# A minibinder for a clostridial alpha-E domain

Our target was an alpha-E domain-containing protein from Clostridia.

Target sequence: MGIITLEKSDHLFWLGRYTERVHTTLKMYLKSSDRMIDSDPNYYAEYCKKIGITNIYGSRENFVKTYPFDESDPNSIISNLNRAYDNAIVMRDYIGTETMAYIQLAIDDIKTAERGDTPLADLMLAIDHILAFWGCVNDLIDDEQIRNIIKLGKGVERIDLYLSLNRCVSDIQKEYRRMKQFLAKSLMRYDESVLYTMDNMLSQYEFDYMNVRNLLRNLFVVSQ

Starting minibinder: MTLAERLAHLASLISRIDDPDDERYQKYSRRFVALLKEAKENGGTLSEEEIVRIVLRVYDEFD

The predicted pose of the binder on its target:
């Protein structure tokens, strides 16, 4: 393999980001399903707010029936997984056919769940295939740079989601430490002053989550 | 242990693990899915209601 271009790095990075977004949002959808069904008809609106999506669903019933499955909804679980797949297809020569196939299998699981008798169990199959995808990234991608660009995407997405979900400071700090390990091995260009500022903020016991999200958004925007 | 009891046990173990990168989370999740496939292939060893209950146990709120 030759030098990894900015375009190829971007595809690998967003493959990691979209796959993590799907994993986290699907996990939260499953975690929330009992509460949505029985106890709080408006909890789905809080779910939308927590994951940072516009509430276009109109009702709990419509959200439950459509959010994982609606390909016309750009924020749906299936739409994000399709974006992960689009990046995997473009990069298939770098990540391998088996790695890519697990994303396709997860897509198939979501489609089966929409039609099936046990949709929650079928959605668990999608999570299993996402875990298998990460297993392939760790075990089958020999190129350290390629492997860690994908993992960097995972780390960045997880921090962004955890900030939006208002997770505790220690969870954010742990994921930040993991992300920096991936960043170092990815050789991706980044704004060193932004990283320095993030290091200072995330070393404290308390910090403004919106400010960290803005810094994270600008970390890979290299100012010239 | 019965299939339902094995699934419930795995669900309990999975629900206590917050870190999706934890090797135990990945191991238990794969075993759980394998047993769910077995239950579905064996044609009604578990009812739909039992499967739903077990799946929701995996994601018990833990805040």
């Amino acid at each position: 393999m030759g030098i990894i271009t900015l375009e190829k790095s971007d595809h690998l990075f967003w493959l990691g980001r979209y796959t993590e977004r799907v994993h986290t949002t699907l996990k939260m959808y499953l975690k929330s399903s009992d509460r949505m069904i029985d106890s709080d008809p408006n909890y789905y609106a809080e779910y939308c707010k927590k994951i940072g999506i516009t509430n276009i669903y109109g009702s709990r019933e419509n959200f439950v029936k459509t959010y994982p499955f609606d390909e016309s909804d750009p924020n749906s679980i299936i739409s994000n997984l399709n974006r992960a797949y689009d990046n995997a297809i473009v990069m298939r020569d770098y990540i391998g056919t088996e790695t890519m196939a697990y994303i396709q299998l997860a897509i198939d699981d979501i489609k089966t769940a929409e039609r099936g008798d046990t949709p929650l169990a079928d959605l668990m199959l999608a999570i299993d295939h996402i875990l298998a995808f990460w297993g392939c990234v760790n075990d089958l991608i020999d190129d350290e740079q390629i492997r860690n660009i994908i993992k960097l995407g995972k780390g960045v997405e997880r921090i962004d989601l955890y900030l939006s979900l208002n997770r505790c400071v220690s969870d954010i700090q742990k994921e930040y430490r993991r992300m920096k390990q991936f960043l170092a091995k990815s050789l991706m260009r980044y704004d060193e002053s932004v990283l320095y500022t993030m290091d200072n903020m995330l070393s404290q016991y308390e910090f403004d989550y919106m400010n960290v999200r803005n810094l994270l958004r600008n970390l890979f925007v290299v100012s010239q | 242990m019965t299939l339902a009891e094995r699934l419930a046990h795995l669900a309990s173990l999975i629900s206590r693990i917050d870190d999706p990168d934890d090797e135990r989370y990945q191991k238990y999740s794969r075993r759980f899915v394998a047993l769910l496939k077995e239950a579905k292939e064996n044609g009604g060893t578990l009812s739909e209601e039992e499967i739903v209950r077990i799946v929701l146990r995996v994601y018990d709120e833990f805040d």

Every structure and outcome here is a computer's prediction, and none was measured at the bench.

## The binder's helices

Round 1 paired p.Tyr59Phe with p.Phe62Ile. Tyr59, on the binder's third helix, lay against target Lys27, Leu30, Lys31 and Met124; loop residue Phe62 had no consistent partner. Relative to the starting design, the pair made a poorer predicted binder. No reliable pose emerged, so we could not separate the lost hydroxyl from the lost ring.

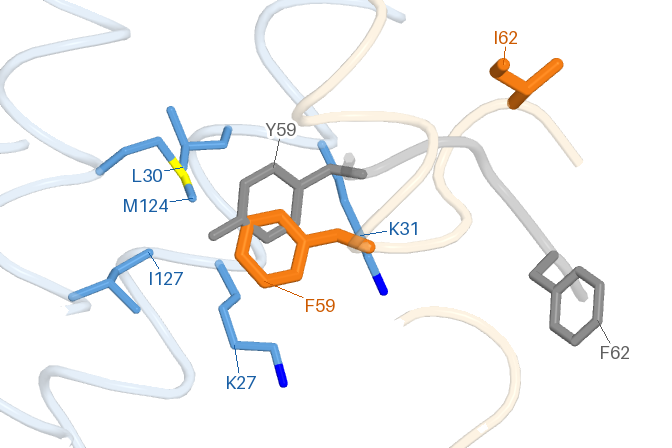
p.Tyr59Phe and p.Phe62Ile near target Lys27, Leu30 and Met124, with old side chains gray, new ones orange and target residues blue. Dashes in these pictures mark polar contacts in a single prediction; the description keeps to bonds found in a majority of the models.

Round 2 combined p.Asp18Glu, at a binder loop residue that grazed target Arg167, with p.Tyr59Arg at that same tyrosine. The computed effect on binding was a reduction. The pose was uncertain, but arginine might have been unwelcome between two target lysines.

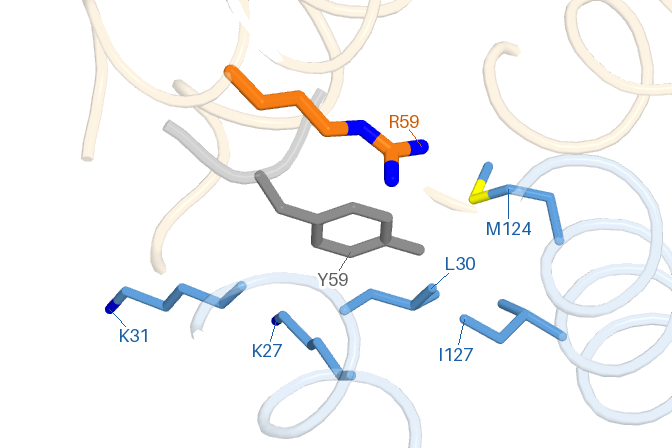
p.Tyr59Arg, overlaid on the earlier pose, near target Lys27 and Lys31.

Round 3 brought p.Val33Gln and p.Leu36Tyr to the binder's second helix. Val33 rested on target Met124, Leu125 and Asp128, and Leu36 on Ala121. Predicted binding came out weaker than for the starting design. The model could not place the variant reliably; perhaps larger, more polar groups suited this mostly greasy patch poorly.

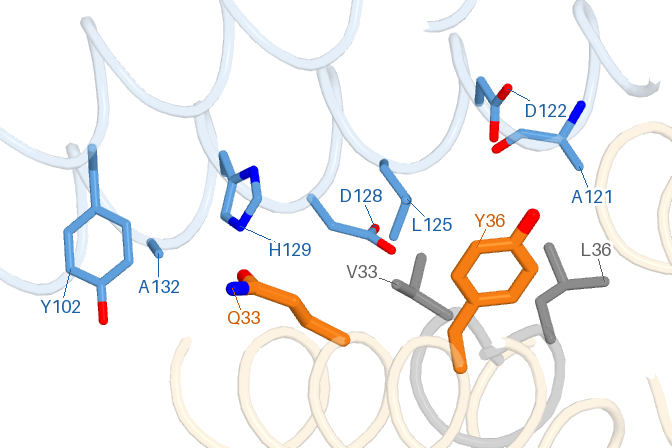
p.Val33Gln and p.Leu36Tyr near target Ala121, Leu125 and Asp128.

## The acidic loop and the helices beside it

Round 4 tried p.Asp21Glu and p.Gln26Val. Binder loop residue Asp21 formed salt bridges with target Lys154, Arg158 and Arg178, but sat near the similarly charged Glu175. Binder Gln26 only brushed target Leu131. The model said the pair greatly strengthened the interface, and we carried both forward.

Glu21 kept the bridges to Lys154 and Arg158, leaned against Arg178 and no longer crowded Glu175, while Val26 still just brushed Leu131. A longer acid may have escaped repulsion while keeping its partners, although neither substitution was tested alone.

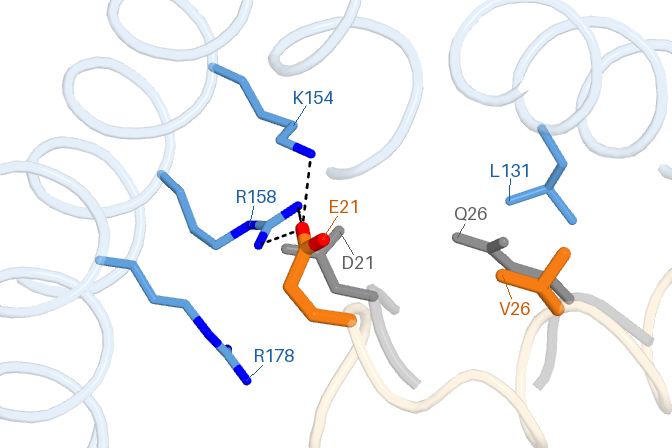
p.Asp21Glu and p.Gln26Val with target Leu131, Lys154, Arg158 and Arg178.

In round 5, p.Glu21Lys reversed that acid's charge, and p.Leu56Trp enlarged a third-helix residue touching target Asp34 and Leu120. Relative to the best design so far, this made a far poorer predicted binder. There was no dependable pose. Repulsion from the basic cluster, crowding by tryptophan, or both could have been responsible.

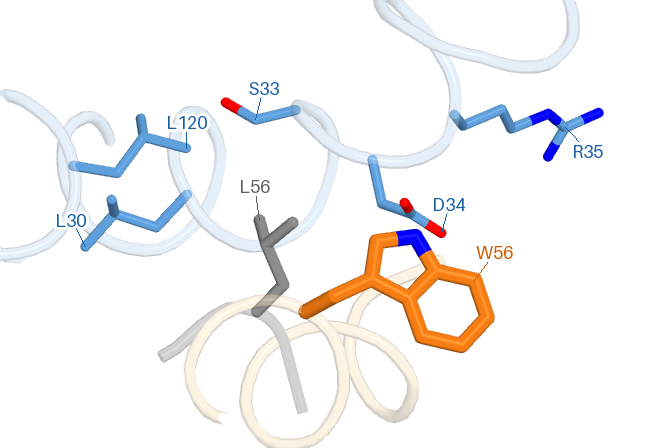
p.Leu56Trp, overlaid on the earlier pose, near target Asp34 and Leu120.

Round 6 joined p.Glu21Phe, at the acid bridging target Lys154 and Arg158, with p.Tyr59His, at the ring lying on target Leu30 and Met124. The predicted effect on binding was a large reduction. The complex was left unresolved. Phenylalanine cannot form salt bridges, and histidine offers less nonpolar surface, so either might have contributed.

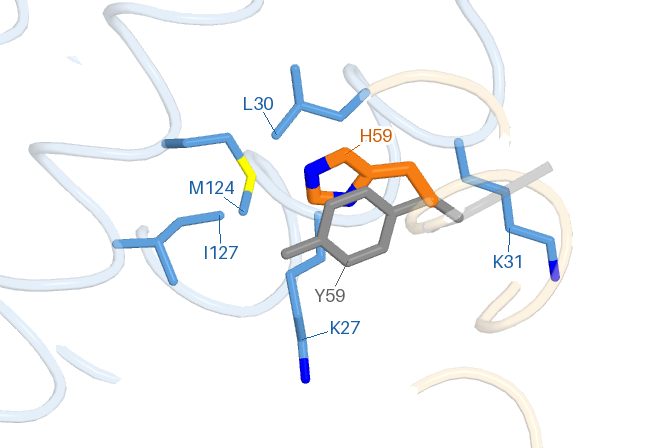
p.Tyr59His, overlaid on the earlier pose, near target Lys27, Leu30 and Met124.

Round 7 made one substitution, p.Arg30Lys. This arginine, on the binder's second helix, bridged to target Asp128 and lay across Leu131 and Ala132. Computed binding came out much weaker, with no trustworthy pose. Notice that the charge was unchanged: arginine's reach and broad, flat guanidinium group probably mattered too.

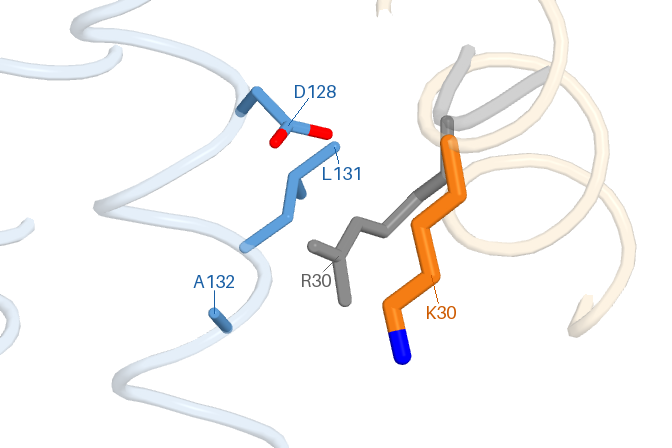
p.Arg30Lys, overlaid on the earlier pose, with target Asp128, Leu131 and Ala132.

Round 8 combined p.Asp19Ser and p.Glu21Pro. Binder Asp19 paired with target Lys174 and Arg178, close to Glu175, while Glu21 held target Lys154 and Arg158. The model said these substitutions severely weakened the interface. It found no convincing placement, plausibly because two acids facing a basic surface were gone, though proline could also have distorted the loop.

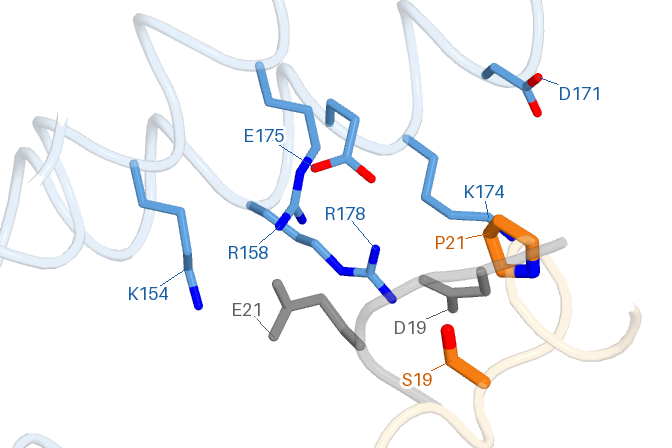
p.Asp19Ser and p.Glu21Pro, overlaid on the earlier pose, near target Lys154, Arg158, Lys174 and Arg178.

## The binder's tail and second helix

Round 9 tested p.Phe62Tyr, at a tail residue with no lasting target contact. Relative to the best design so far, this made a roughly equivalent predicted binder, and we kept phenylalanine. Tyrosine only skimmed target Lys31, so its hydroxyl apparently had little to offer.

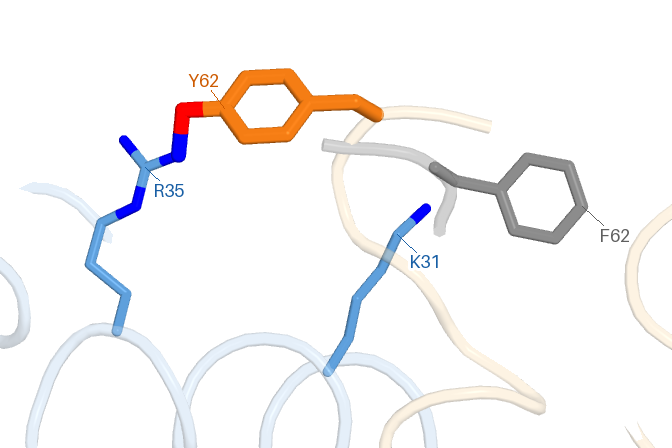
p.Phe62Tyr near target Lys31 and Arg35.

Round 10 introduced p.Lys40His. Binder Lys40, on the second helix, hydrogen-bonded to target Thr118 and formed a salt bridge with Asp122. The modelled effect on binding was a steep reduction, and the pose became unreliable. Shorter and mostly uncharged, histidine probably could not serve both partners.

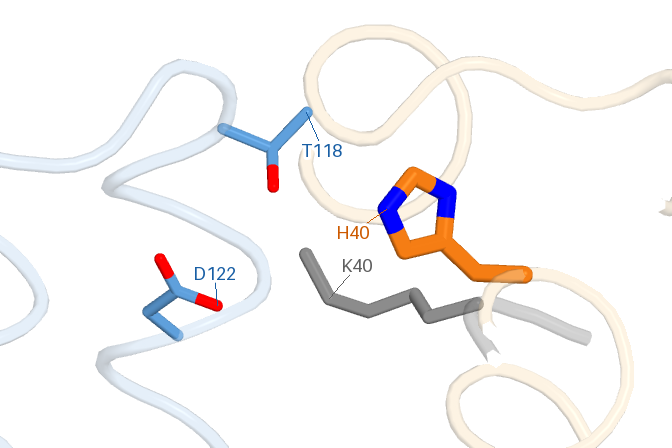
p.Lys40His, overlaid on the earlier pose, with target Thr118 and Asp122.

Round 11 coupled p.Arg30Pro with p.Leu56Gln, replacing the partner of target Asp128 and the leucine against target Asp34 and Leu120. Predicted binding came out far weaker, without a credible pose. Proline would remove the salt bridge and could disrupt the helix, which left glutamine's own effect unknown.

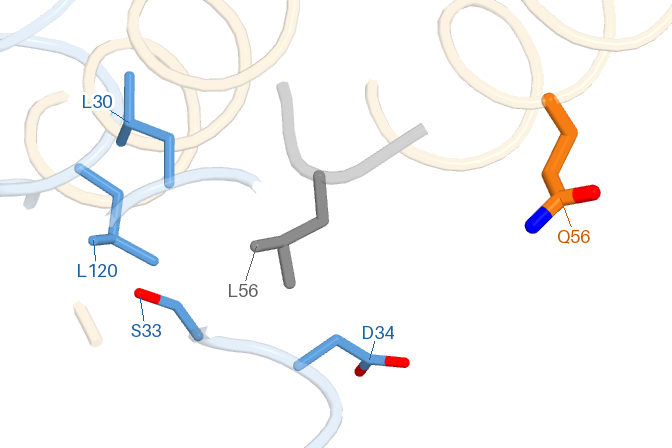
p.Leu56Gln, overlaid on the earlier pose, near target Asp34 and Leu120.

## Around target Thr118 and Leu120

Round 12 changed that same leucine alone, with p.Leu56Ala. The model said this strengthened the interface, and it became the best design so far.

Ala56 nestled against target Lys31 and made a backbone hydrogen bond to it, while binder Val52 took up the contacts with target Asp34 and Leu120. A smaller side chain may have let the helix settle differently. There were costs: binder Asp19 lost its bridge to target Lys174, binder Asp18 approached the acidic target Asp171, and binder Val55 and Tyr59 left target Ala121 and Lys31, respectively.

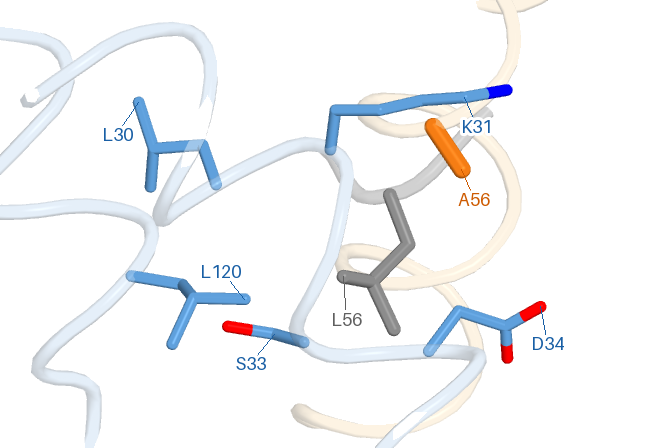
p.Leu56Ala with target Lys31, Asp34 and Leu120.

Round 13 tried p.Lys40Arg, at the lysine linking target Thr118 and Asp122. Relative to the alanine design, this made a poorer predicted binder. Yet arginine kept both links and also touched target Ala121. Elsewhere, binder Tyr59 gained target Ile127 and binder Phe62 lost target Lys27. The contacts did not clearly explain the decline.

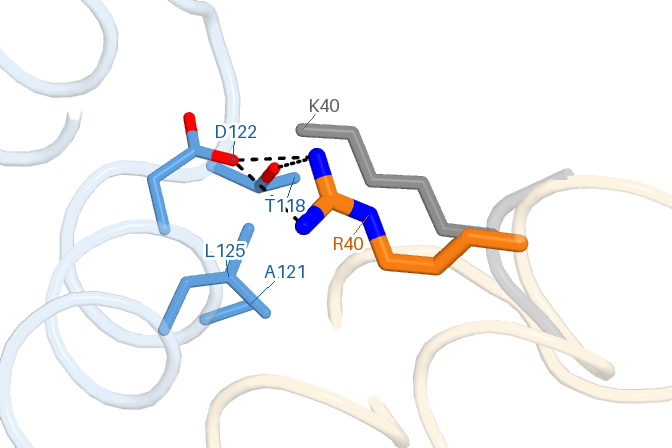
p.Lys40Arg with target Thr118, Ala121 and Asp122.

Round 14 tested p.Glu48Val, where the binder's third helix met target Thr118 and Leu120. The computed effect on binding was a reduction. Valine kept only Thr118. Binder Val52, Asp60 and Phe62 lost target Asp34, Lys31 and Thr24, respectively, although binder Asp19 regained target Lys174 and Tyr59 regained Lys31. A branched, nonpolar residue may have seated this helix less well.

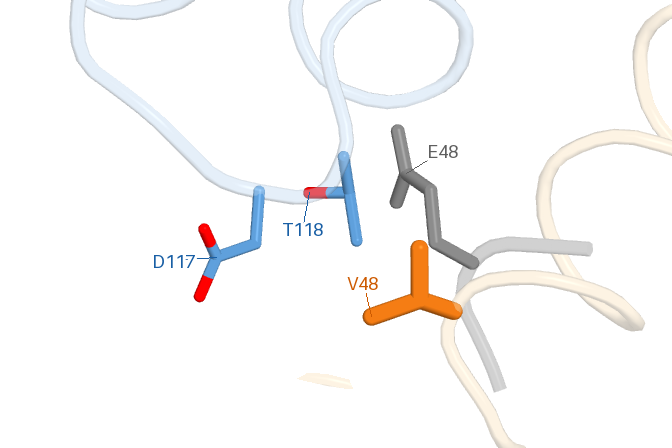
p.Glu48Val near target Asp117 and Thr118, with the old binder overlaid on the new pose.

Round 15 paired p.Glu48Asp, at that same glutamate, with p.Ile51Leu, at a nearby binder residue that grazed target Leu120 and Ala121. Predicted binding came out stronger than for the best design so far, and we kept both.

Asp48 touched target Thr118, Pro119 and Leu120, and Leu51 sat against Ala121. Binder Arg30 gained contact with target Leu131 and Ala132, and binder Tyr59 with Ile127. A snugger fit was the likely reason, but the credit could not be divided between the two substitutions.

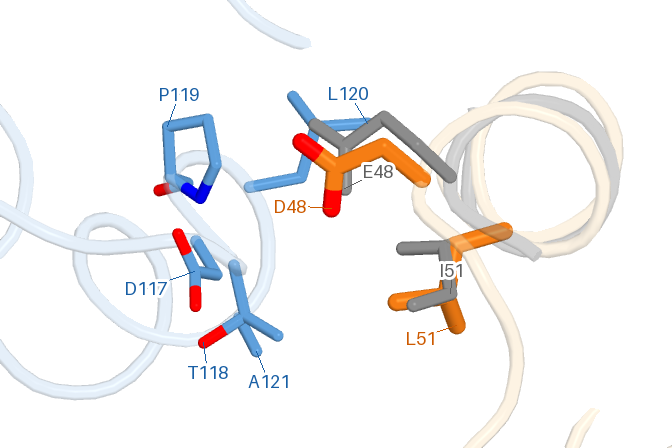
p.Glu48Asp and p.Ile51Leu with target Thr118, Pro119, Leu120 and Ala121.

## What this target asked of a binder

The best design overall carried p.Asp21Glu, p.Gln26Val, p.Glu48Asp, p.Ile51Leu and p.Leu56Ala. Its interface was modelled with confidence, and its predicted binding was far better than at the start.

Final design: MTLAERLAHLASLISRIDDPEDERYVKYSRRFVALLKEAKENGGTLSDEELVRIVARVYDEFD

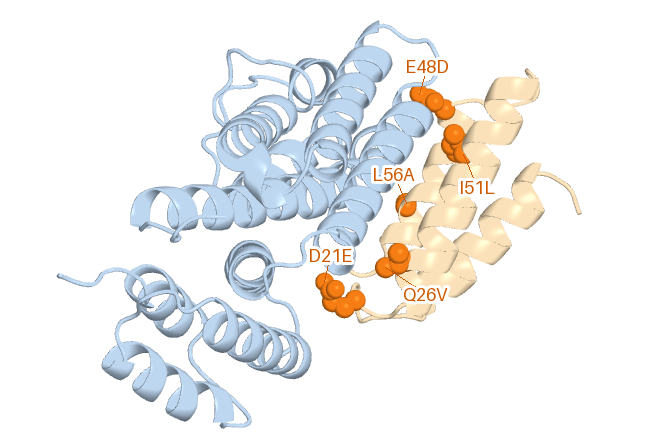
The final complex, with the target pale blue, the binder pale orange and side chains that differ from the start as orange spheres.

So what did the predictions favor? They favored acids at binder positions 19 and 21, facing target Lys154, Arg158, Lys174 and Arg178. On the second helix, they preferred Arg30 for target Asp128 and Lys40 for target Thr118 and Asp122.

The modelled core was nonpolar: binder Phe32, Val33 and Leu36 covered target Met124, and Tyr59 lay across target Lys27, Leu30, Met124 and Ile127. Along the third helix, the predictions favored a small Ala56, and Asp48 together with Leu51 against target residues 118 to 121. In the tail, binder Asp60 and Asp63 paired with target Lys31, and Phe62 had come to rest on target Thr24, Lys27, Met28 and Leu165.

The predictions argued against valine at binder position 48 and against even charge-preserving swaps at 30 and 40. More tentatively, since these were only tested in pairs, they disfavored removing the loop's acids, replacing Tyr59, or putting larger side chains at 33, 36 and 56.